Tuning a nanobody against an AsnC family regulator

The target is an AsnC family transcriptional regulator from Rhodobacterales, possibly just one domain of it.

Target sequence: MTCVFVQVRWKPGLTYRVAEQIVLREIHSELYSTSGAFDLLMKLYIPEGADVGKYINDHLLDIPGIERTLTTPTFKAF

Starting nanobody: QVQLVETGGGLVQAGGSLRLSCAASGNIDSIFYRGWFRQAPGKQRELVAAIYSDGYLNYADSVKGRFTISRDNTKGSVYLQMNSLKPEDTAVYYCAALTEDPGHRIDAYWGRGTQVTVSS

A model of the two together, with the target as the first chain:
Amino acid sequence: MTCVFVQVRWKPGLTYRVAEQIVLREIHSELYSTSGAFDLLMKLYIPEGADVGKYINDHLLDIPGIERTLTTPTFKAF
Amino acid sequence: QVQLVETGGGLVQAGGSLRLSCAASGNIDSIFYRGWFRQAPGKQRELVAAIYSDGYLNYADSVKGRFTISRDNTKGSVYLQMNSLKPEDTAVYYCAALTEDPGHRIDAYWGRGTQVTVSS
């Protein structure tokens, strides 16, 4: 499993749909509400050998309320 | 921590009614969303009805006008009144809650589900 963080910005007026949809997909390990340029911070684990960009597109980006995302892959902790 | 328990499922003839109940216990003050979902064999789980803490309601198009979500004044229980039931409504019905803690962590909790079977 590969750990990645995804920040999500949603369109105004679609907030209920985005939060609900993200939780229901059960792809994340942790989810936080945030302020600033993004509205949600998501931690998730991606299957070994999977393309990170494709995985995010397939499981997340078809949600109609998402305006944009920022994916931050991780590497070993200290 | 939140625990959810569904009751009220069963067998009913088409055109009939059922009322599902979902009791919540634990840190219920952190709940901002309560919803009913259903899953038929071989299908993905789908939204049926939801109520947010501010009273906003959301219904799936397939149940609008037939199903009603409500909550009690203590916010410990939510209900799904299902009228004019059709065979297509046959599924396991799950209740869910979304919580937000003071650290802004969002979590989801699910009940074990209750079977609803609508015979023709």

With each chain numbered sequentially, rather than by an antibody scheme, the target's site comprises helix residues Y16, R17, E20, V23 and L24, loop residues E26 and H28, and strand residues S29 to S33 and L40. Every substitution is in the nanobody, and each variant is compared with the baseline, the best design so far. All structures and effects here are computed, not measured.

1. Binder Y52 contacts target Y16, binder R105 meets target E30 and Y32, and binder I106 rests on target L31 and S33. Would Y52D, R105W and I106S together improve our hit? Prediction: no, a large setback. No reliable binding arrangement emerges, and the three effects cannot be separated here.

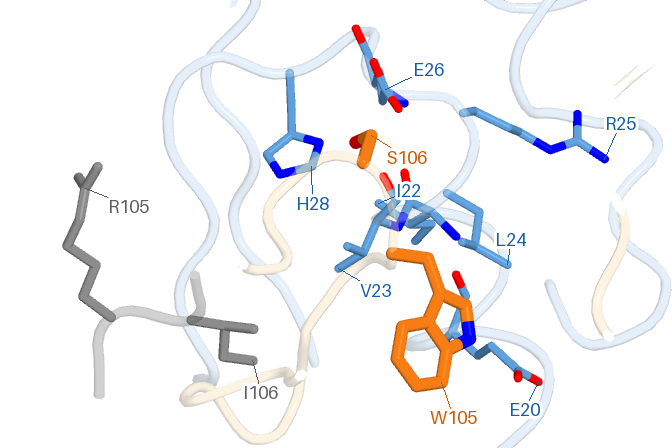
R105W and I106S are overlaid on the baseline pose near target V23, L24 and E26, with old side chains gray, new ones orange and target residues blue. Dashes in these pictures mark polar contacts in a single prediction; the text follows the consensus of the predictions, so the two can differ.

2. Binder R105 forms a salt bridge with target E30 and a hydrogen bond with target Y32. Would R105K be a step backward? Prediction: no, more like standing still. Lysine loses both bonds but still lies against both residues, suggesting that a long side chain's packing matters more than those bonds.

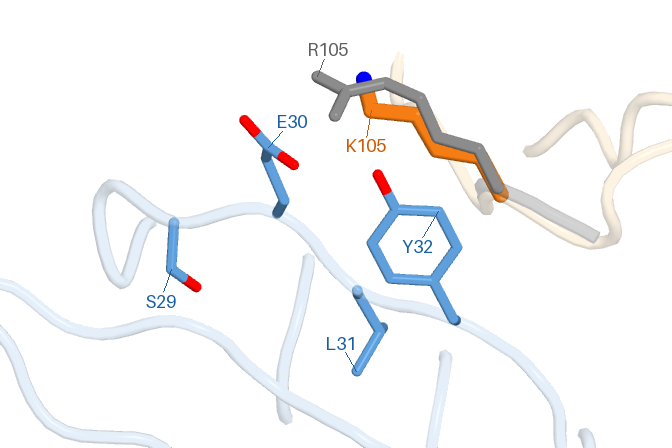
R105K is shown beside target E30 and Y32.

3. In CDR2, binder Y52 leans on target Y16 and hydrogen-bonds to its backbone. Will Y52E let the binder engage more strongly? Prediction: no, less strongly. Glutamate only grazes target Y16 and R17, while binder D54 and Y56 lose their contacts with Y16. The ring probably helps seat this loop in the starting design.

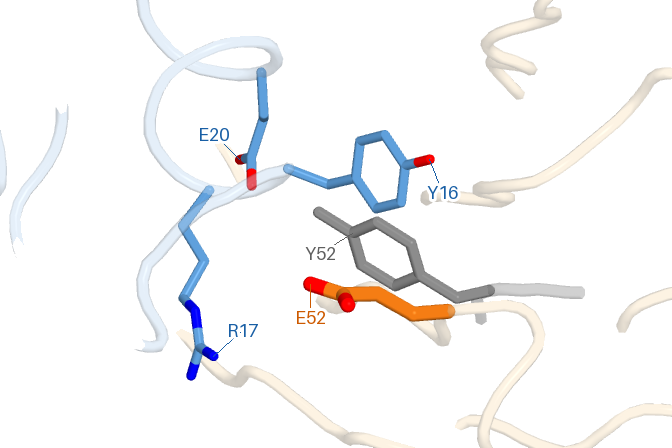
Y52E is shown with target Y16, R17 and E20.

4. Binder Y52 touches target Y16, binder E100 hydrogen-bonds to target S33, and binder I106 lies on target L31 and S33. Would switching to Y52M, E100T and I106L improve the design? Prediction: no, a setback. Methionine still reaches target Y16 and leucine meets target L31 and Y32, but binder positions 52, 54 and 100 lose hydrogen bonds, which may explain the decline.

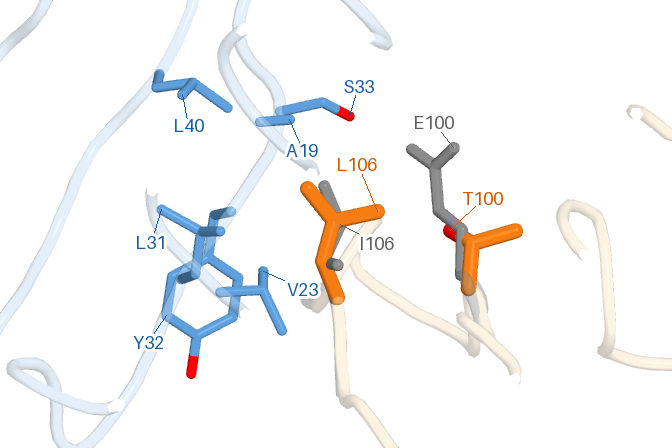
I106L and E100T are shown near target L31, Y32 and S33.

5. In CDR1, binder Y33 rests against target E20. Would Y33D be a step backward? Prediction: yes, binding worsens. Aspartate puts a negative charge near that glutamate, and CDR2 loses hydrogen bonds to target Y16. Repulsion and the missing ring are both plausible causes.

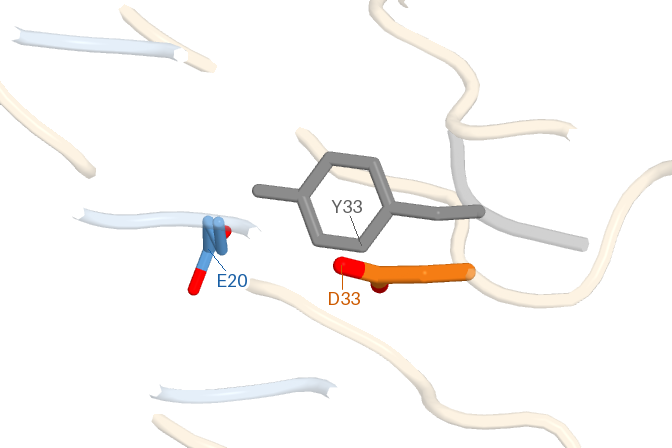
Y33D is shown beside target E20.

6. In CDR3, binder L98 touches target V23. Will L98V tighten the modelled grip? Prediction: no, it stays about the same. Valine contacts target V23 and L24, while the binder gains packing and loses polar bonds elsewhere. A smaller hydrophobic residue seems adequate here.

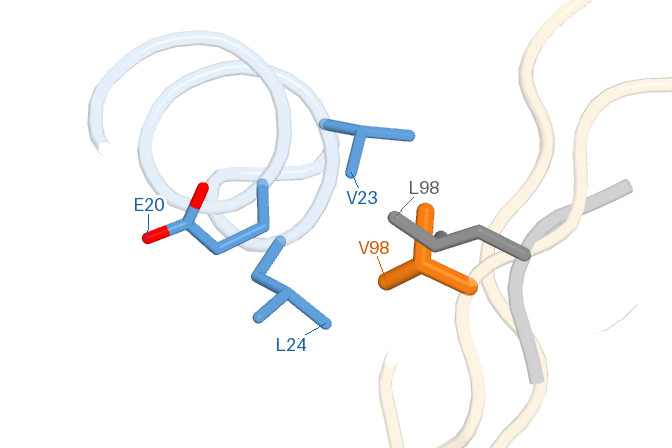
L98V is shown with target E20, V23 and L24.

7. Binder I106 sits on target L31 and S33, while binder L57 and D107 have no lasting contacts. Would L57I, I106L and D107S make a better hit? Prediction: no, a lateral change. The new leucine also reaches target V23, which serine brushes, but salt bridges to target E26 and E30 disappear. Gains and losses may cancel.

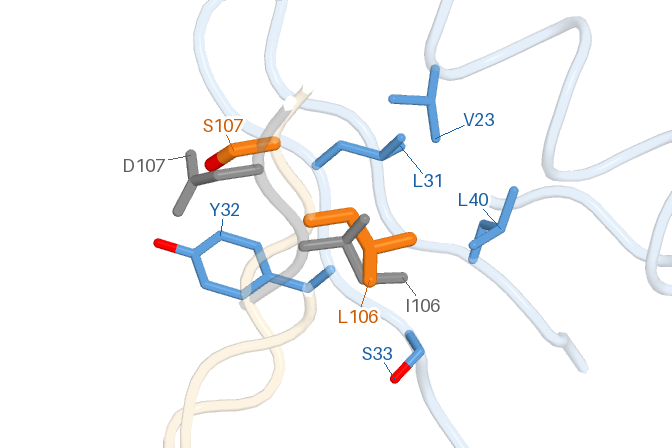
I106L and D107S are shown near target V23, L31 and S33.

8. Binder Y33 lays its ring against target E20. Would Y33R set the binder back? Prediction: yes, binding worsens sharply. Although arginine could in principle pair with glutamate, the complex has no dependable pose. Since aspartate also fares poorly, this position may need aromatic packing more than either charge.

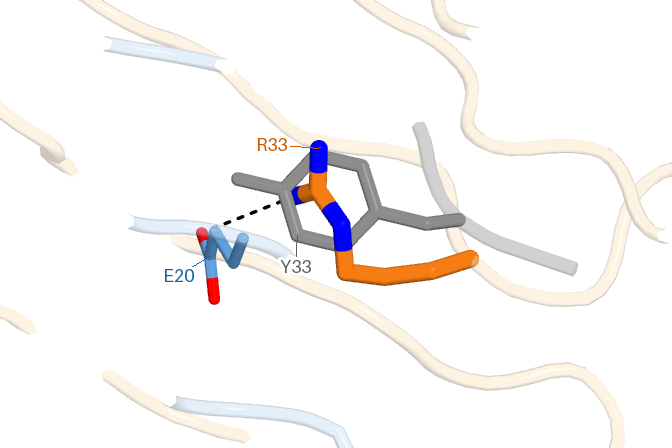
Y33R is shown beside target E20.

9. Binder R105 stretches across target E30 and Y32. Will R105A let the binder engage more strongly? Prediction: no, far less strongly. The binder's placement becomes uncertain. Unlike lysine, alanine has neither length nor positive charge, so at least one of those properties probably matters.

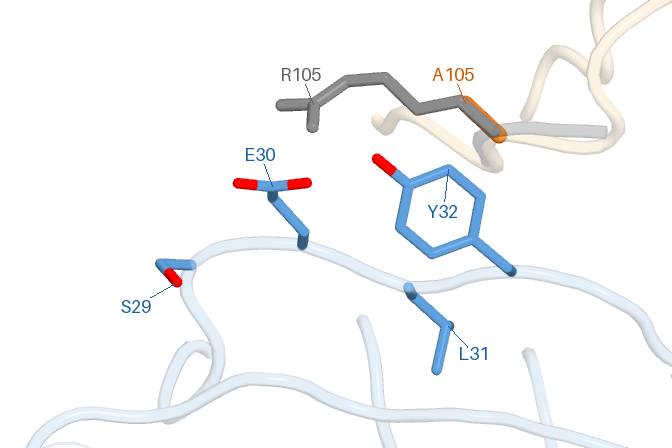
R105A is shown with target E30 and Y32.

10. Binder I106 packs against target L31 and S33 and shares a backbone hydrogen bond with L31. Would I106S alone improve our hit? Prediction: no, a large setback. No convincing pose remains. Serine could make the same backbone bond, so the likely loss is hydrophobic bulk.

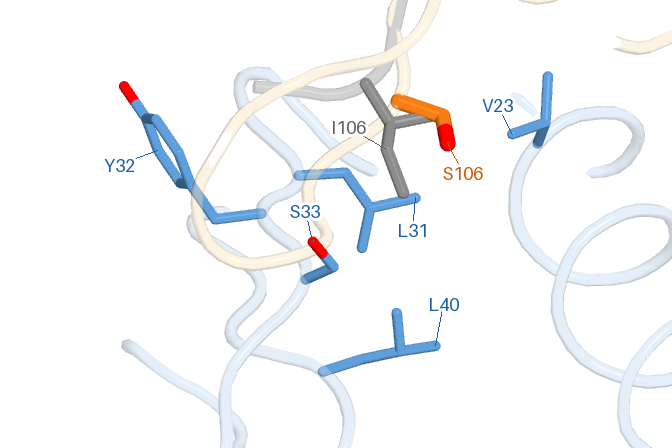
I106S is overlaid on the baseline pose near target V23, L31 and S33.

11. Binder I106 meets target L31 and S33 with a side chain that branches next to the backbone. Would I106L alone be a step backward? Prediction: no, a step forward. Leucine keeps the strand contacts and adds target V23, while binder L98 gains target E20 and L24. Branching farther out probably fits better, despite some polar bonds lost elsewhere, and companion substitutions apparently mask this in variants 4 and 7. I106L joins the baseline.

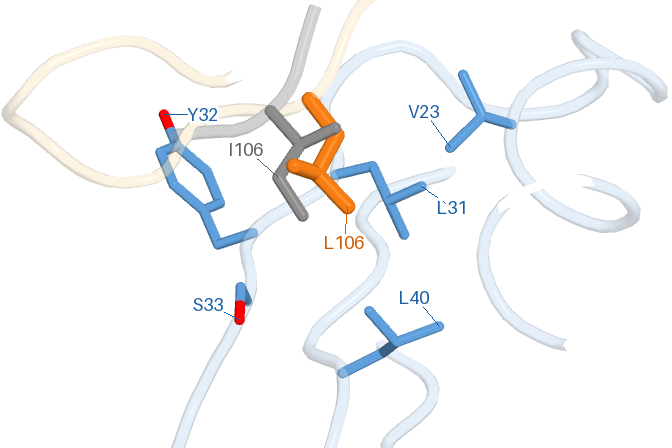
I106L is shown with target V23, L31 and S33.

12. Binder D54 now grazes target Y16, binder Y56 rests on target R17, and binder R105 contacts target Y32 and the backbone of target S29. Will D54S, Y56D and R105Q strengthen engagement? Prediction: no, it weakens greatly. The binder cannot be placed reliably. Losing a ring or a positive charge might contribute, but neither is isolated.

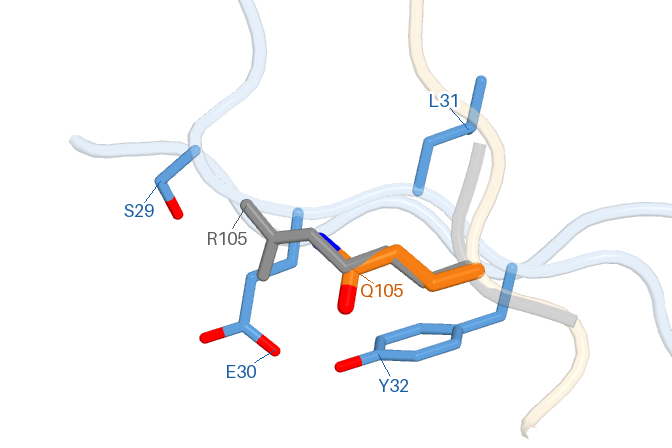
R105Q is shown near target S29 and Y32.

13. Binder F32 touches target Y16, which binder D54 skims, and binder L98 covers target E20, V23 and L24. Would F32Y, D54S and L98E improve on the baseline? Prediction: no, a large setback. There is no trustworthy pose to inspect. One suspect is the new glutamate, which would face hydrophobic residues and a like charge.

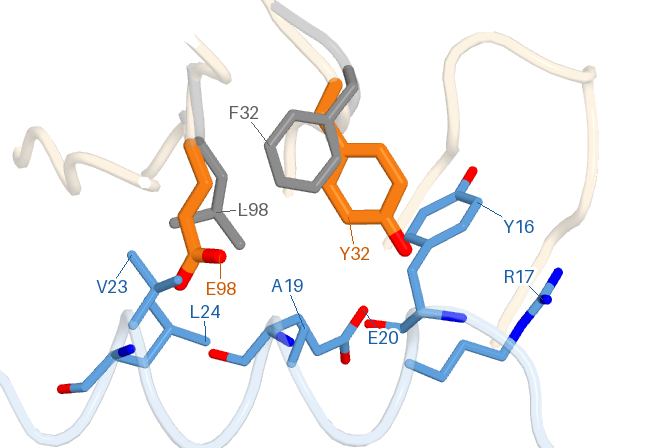
L98E and F32Y are overlaid on the baseline pose near target Y16, E20, V23 and L24.

14. Binder F32 meets target Y16, while binder L98 and L106 converge on target V23. Would F32L, L98S and L106H be a step backward? Prediction: yes, binding worsens greatly. The complex lacks a settled arrangement. Making both leucines polar plausibly undermines the hydrophobic center, though F32L may contribute.

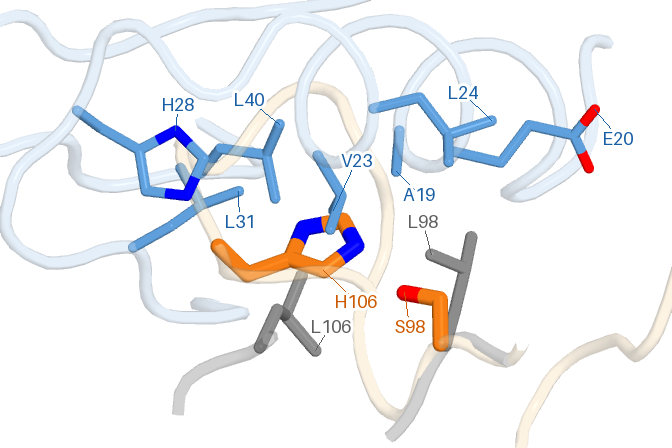
L106H and L98S are overlaid on the baseline pose near target V23, L24 and L31.

15. Binder Y52 now touches target Y16 and hydrogen-bonds to target E20, while binder S53 and G103 skim target Y16 and Y32, respectively. Will Y52E, S53K and G103S let the binder engage more strongly? Prediction: yes, more strongly. Glutamate forms a salt bridge with target R17 despite lying near target E20. Lysine has no steady contact, and serine only brushes target Y32. Given variant 3, Y52E's effect seems to depend on context, perhaps the neighboring lysine or the earlier I106L. All three substitutions carry forward.

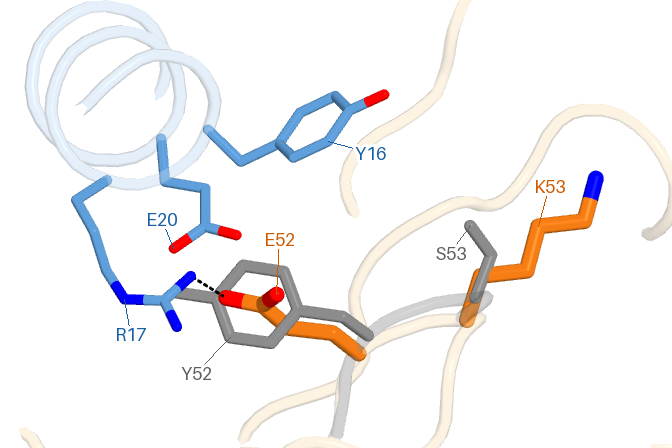
Y52E and S53K are shown with target Y16, R17 and E20.

16. Binder Y56 lies against target R17, while binder N58 and A96 make no consistent contact. Would Y56T, N58V and A96V improve our hit? Prediction: yes, an improvement. Binder V96 reaches target L24, threonine only grazes target R17, and binder V58 stays uninvolved. Binder K53 now meets target Y16 and uses its backbone to hydrogen-bond to target E20. Better coverage of the helix may be responsible, though no single substitution can take credit. All three enter the baseline.

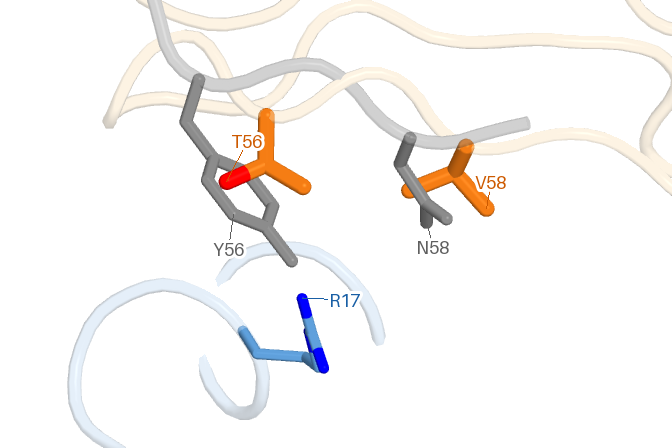
Y56T and N58V are shown with target R17.

17. Binder F32 now makes only glancing contact with target E20. Would F32S be a step backward? Prediction: yes, binding worsens sharply. Serine touches target Y16, so its own contacts do not explain the drop. However, binder Y33 and L98 lose target L24, and binder K53 loses its hydrogen bond, suggesting that phenylalanine supports the surrounding loops.

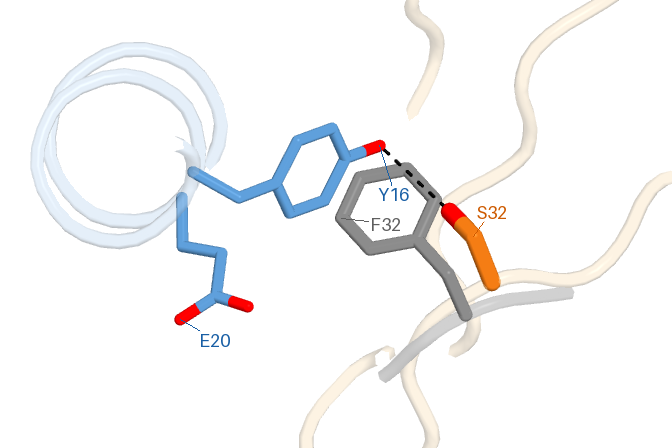
F32S is shown with target Y16 and E20.

18. Binder Y33 and L98 both cover target E20 and L24, and binder R105 rests on target Y32. Will Y33F, L98T and R105Y give a firmer hold? Prediction: no, a much weaker one. The binder shifts: phenylalanine has no stable contact, threonine and tyrosine merely skim target N57 and L70, and the salt bridge to target R17 disappears. Which substitution drives the move is unclear.

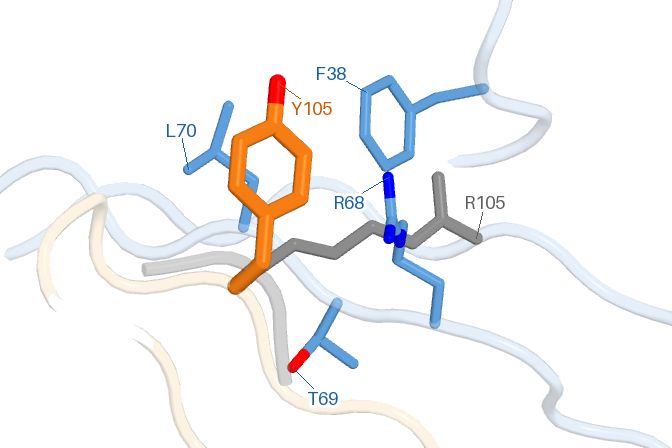
R105Y is shown near target F38, R68, T69 and L70, with the baseline binder overlaid on the variant's pose.

19. Binder E52 pairs with target R17, binder L98 covers target E20, V23 and L24, and binder E100 brushes target S33. Would E52L, L98I and E100V make a better hit? Prediction: no, a large setback. Leucine meets target Y16, isoleucine retains target V23 and L24, and valine finds no steady partner. The lost salt bridge may contribute, as may binder Y33 and V96 losing target L24.

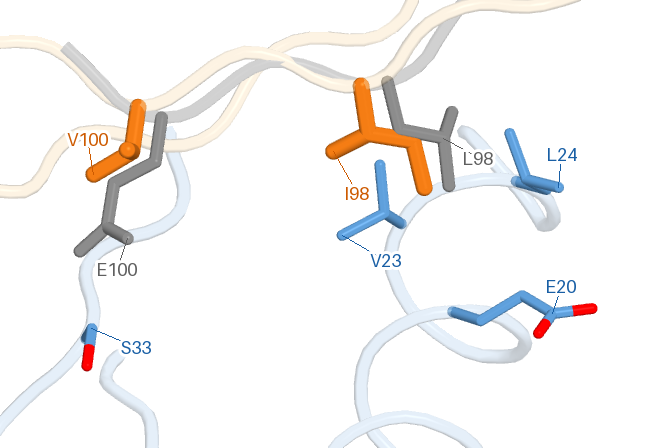
L98I and E100V are shown with target E20, V23, L24 and S33.

The best design is variant 16, carrying Y52E, S53K, Y56T, N58V, A96V, G103S and I106L. It is predicted to be far better than the start, with a confidently modelled interface.

Final sequence: QVQLVETGGGLVQAGGSLRLSCAASGNIDSIFYRGWFRQAPGKQRELVAAIEKDGTLVYADSVKGRFTISRDNTKGSVYLQMNSLKPEDTAVYYCVALTEDPSHRLDAYWGRGTQVTVSS

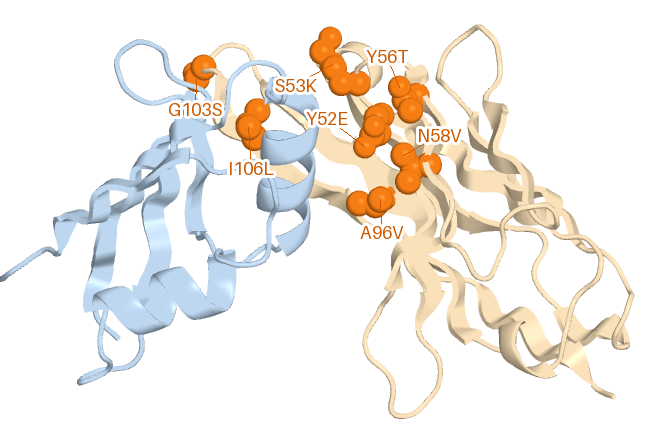
The final complex shows the target in pale blue, the binder in pale orange and the substituted side chains as orange spheres.

The predictions favor a hydrophobic center over target V23, L24 and L31. On the binder, that means leucine at 106 and a nonpolar residue at 98, with Y33, F37, V96 and W110 gathered around target L24. Binder H104 and L106 add backbone hydrogen bonds to the target's strand.

Around that center, they favor keeping the binder's rings at 32 and 33 and a long, positive side chain at 105 against target Y32. Binder E52 can pair with target R17, but appears favorable only alongside other substitutions. They argue against either charge at binder position 33, alanine at 105, serine at 32 or 106 and, less certainly because they never appear alone, polar substitutions at 98.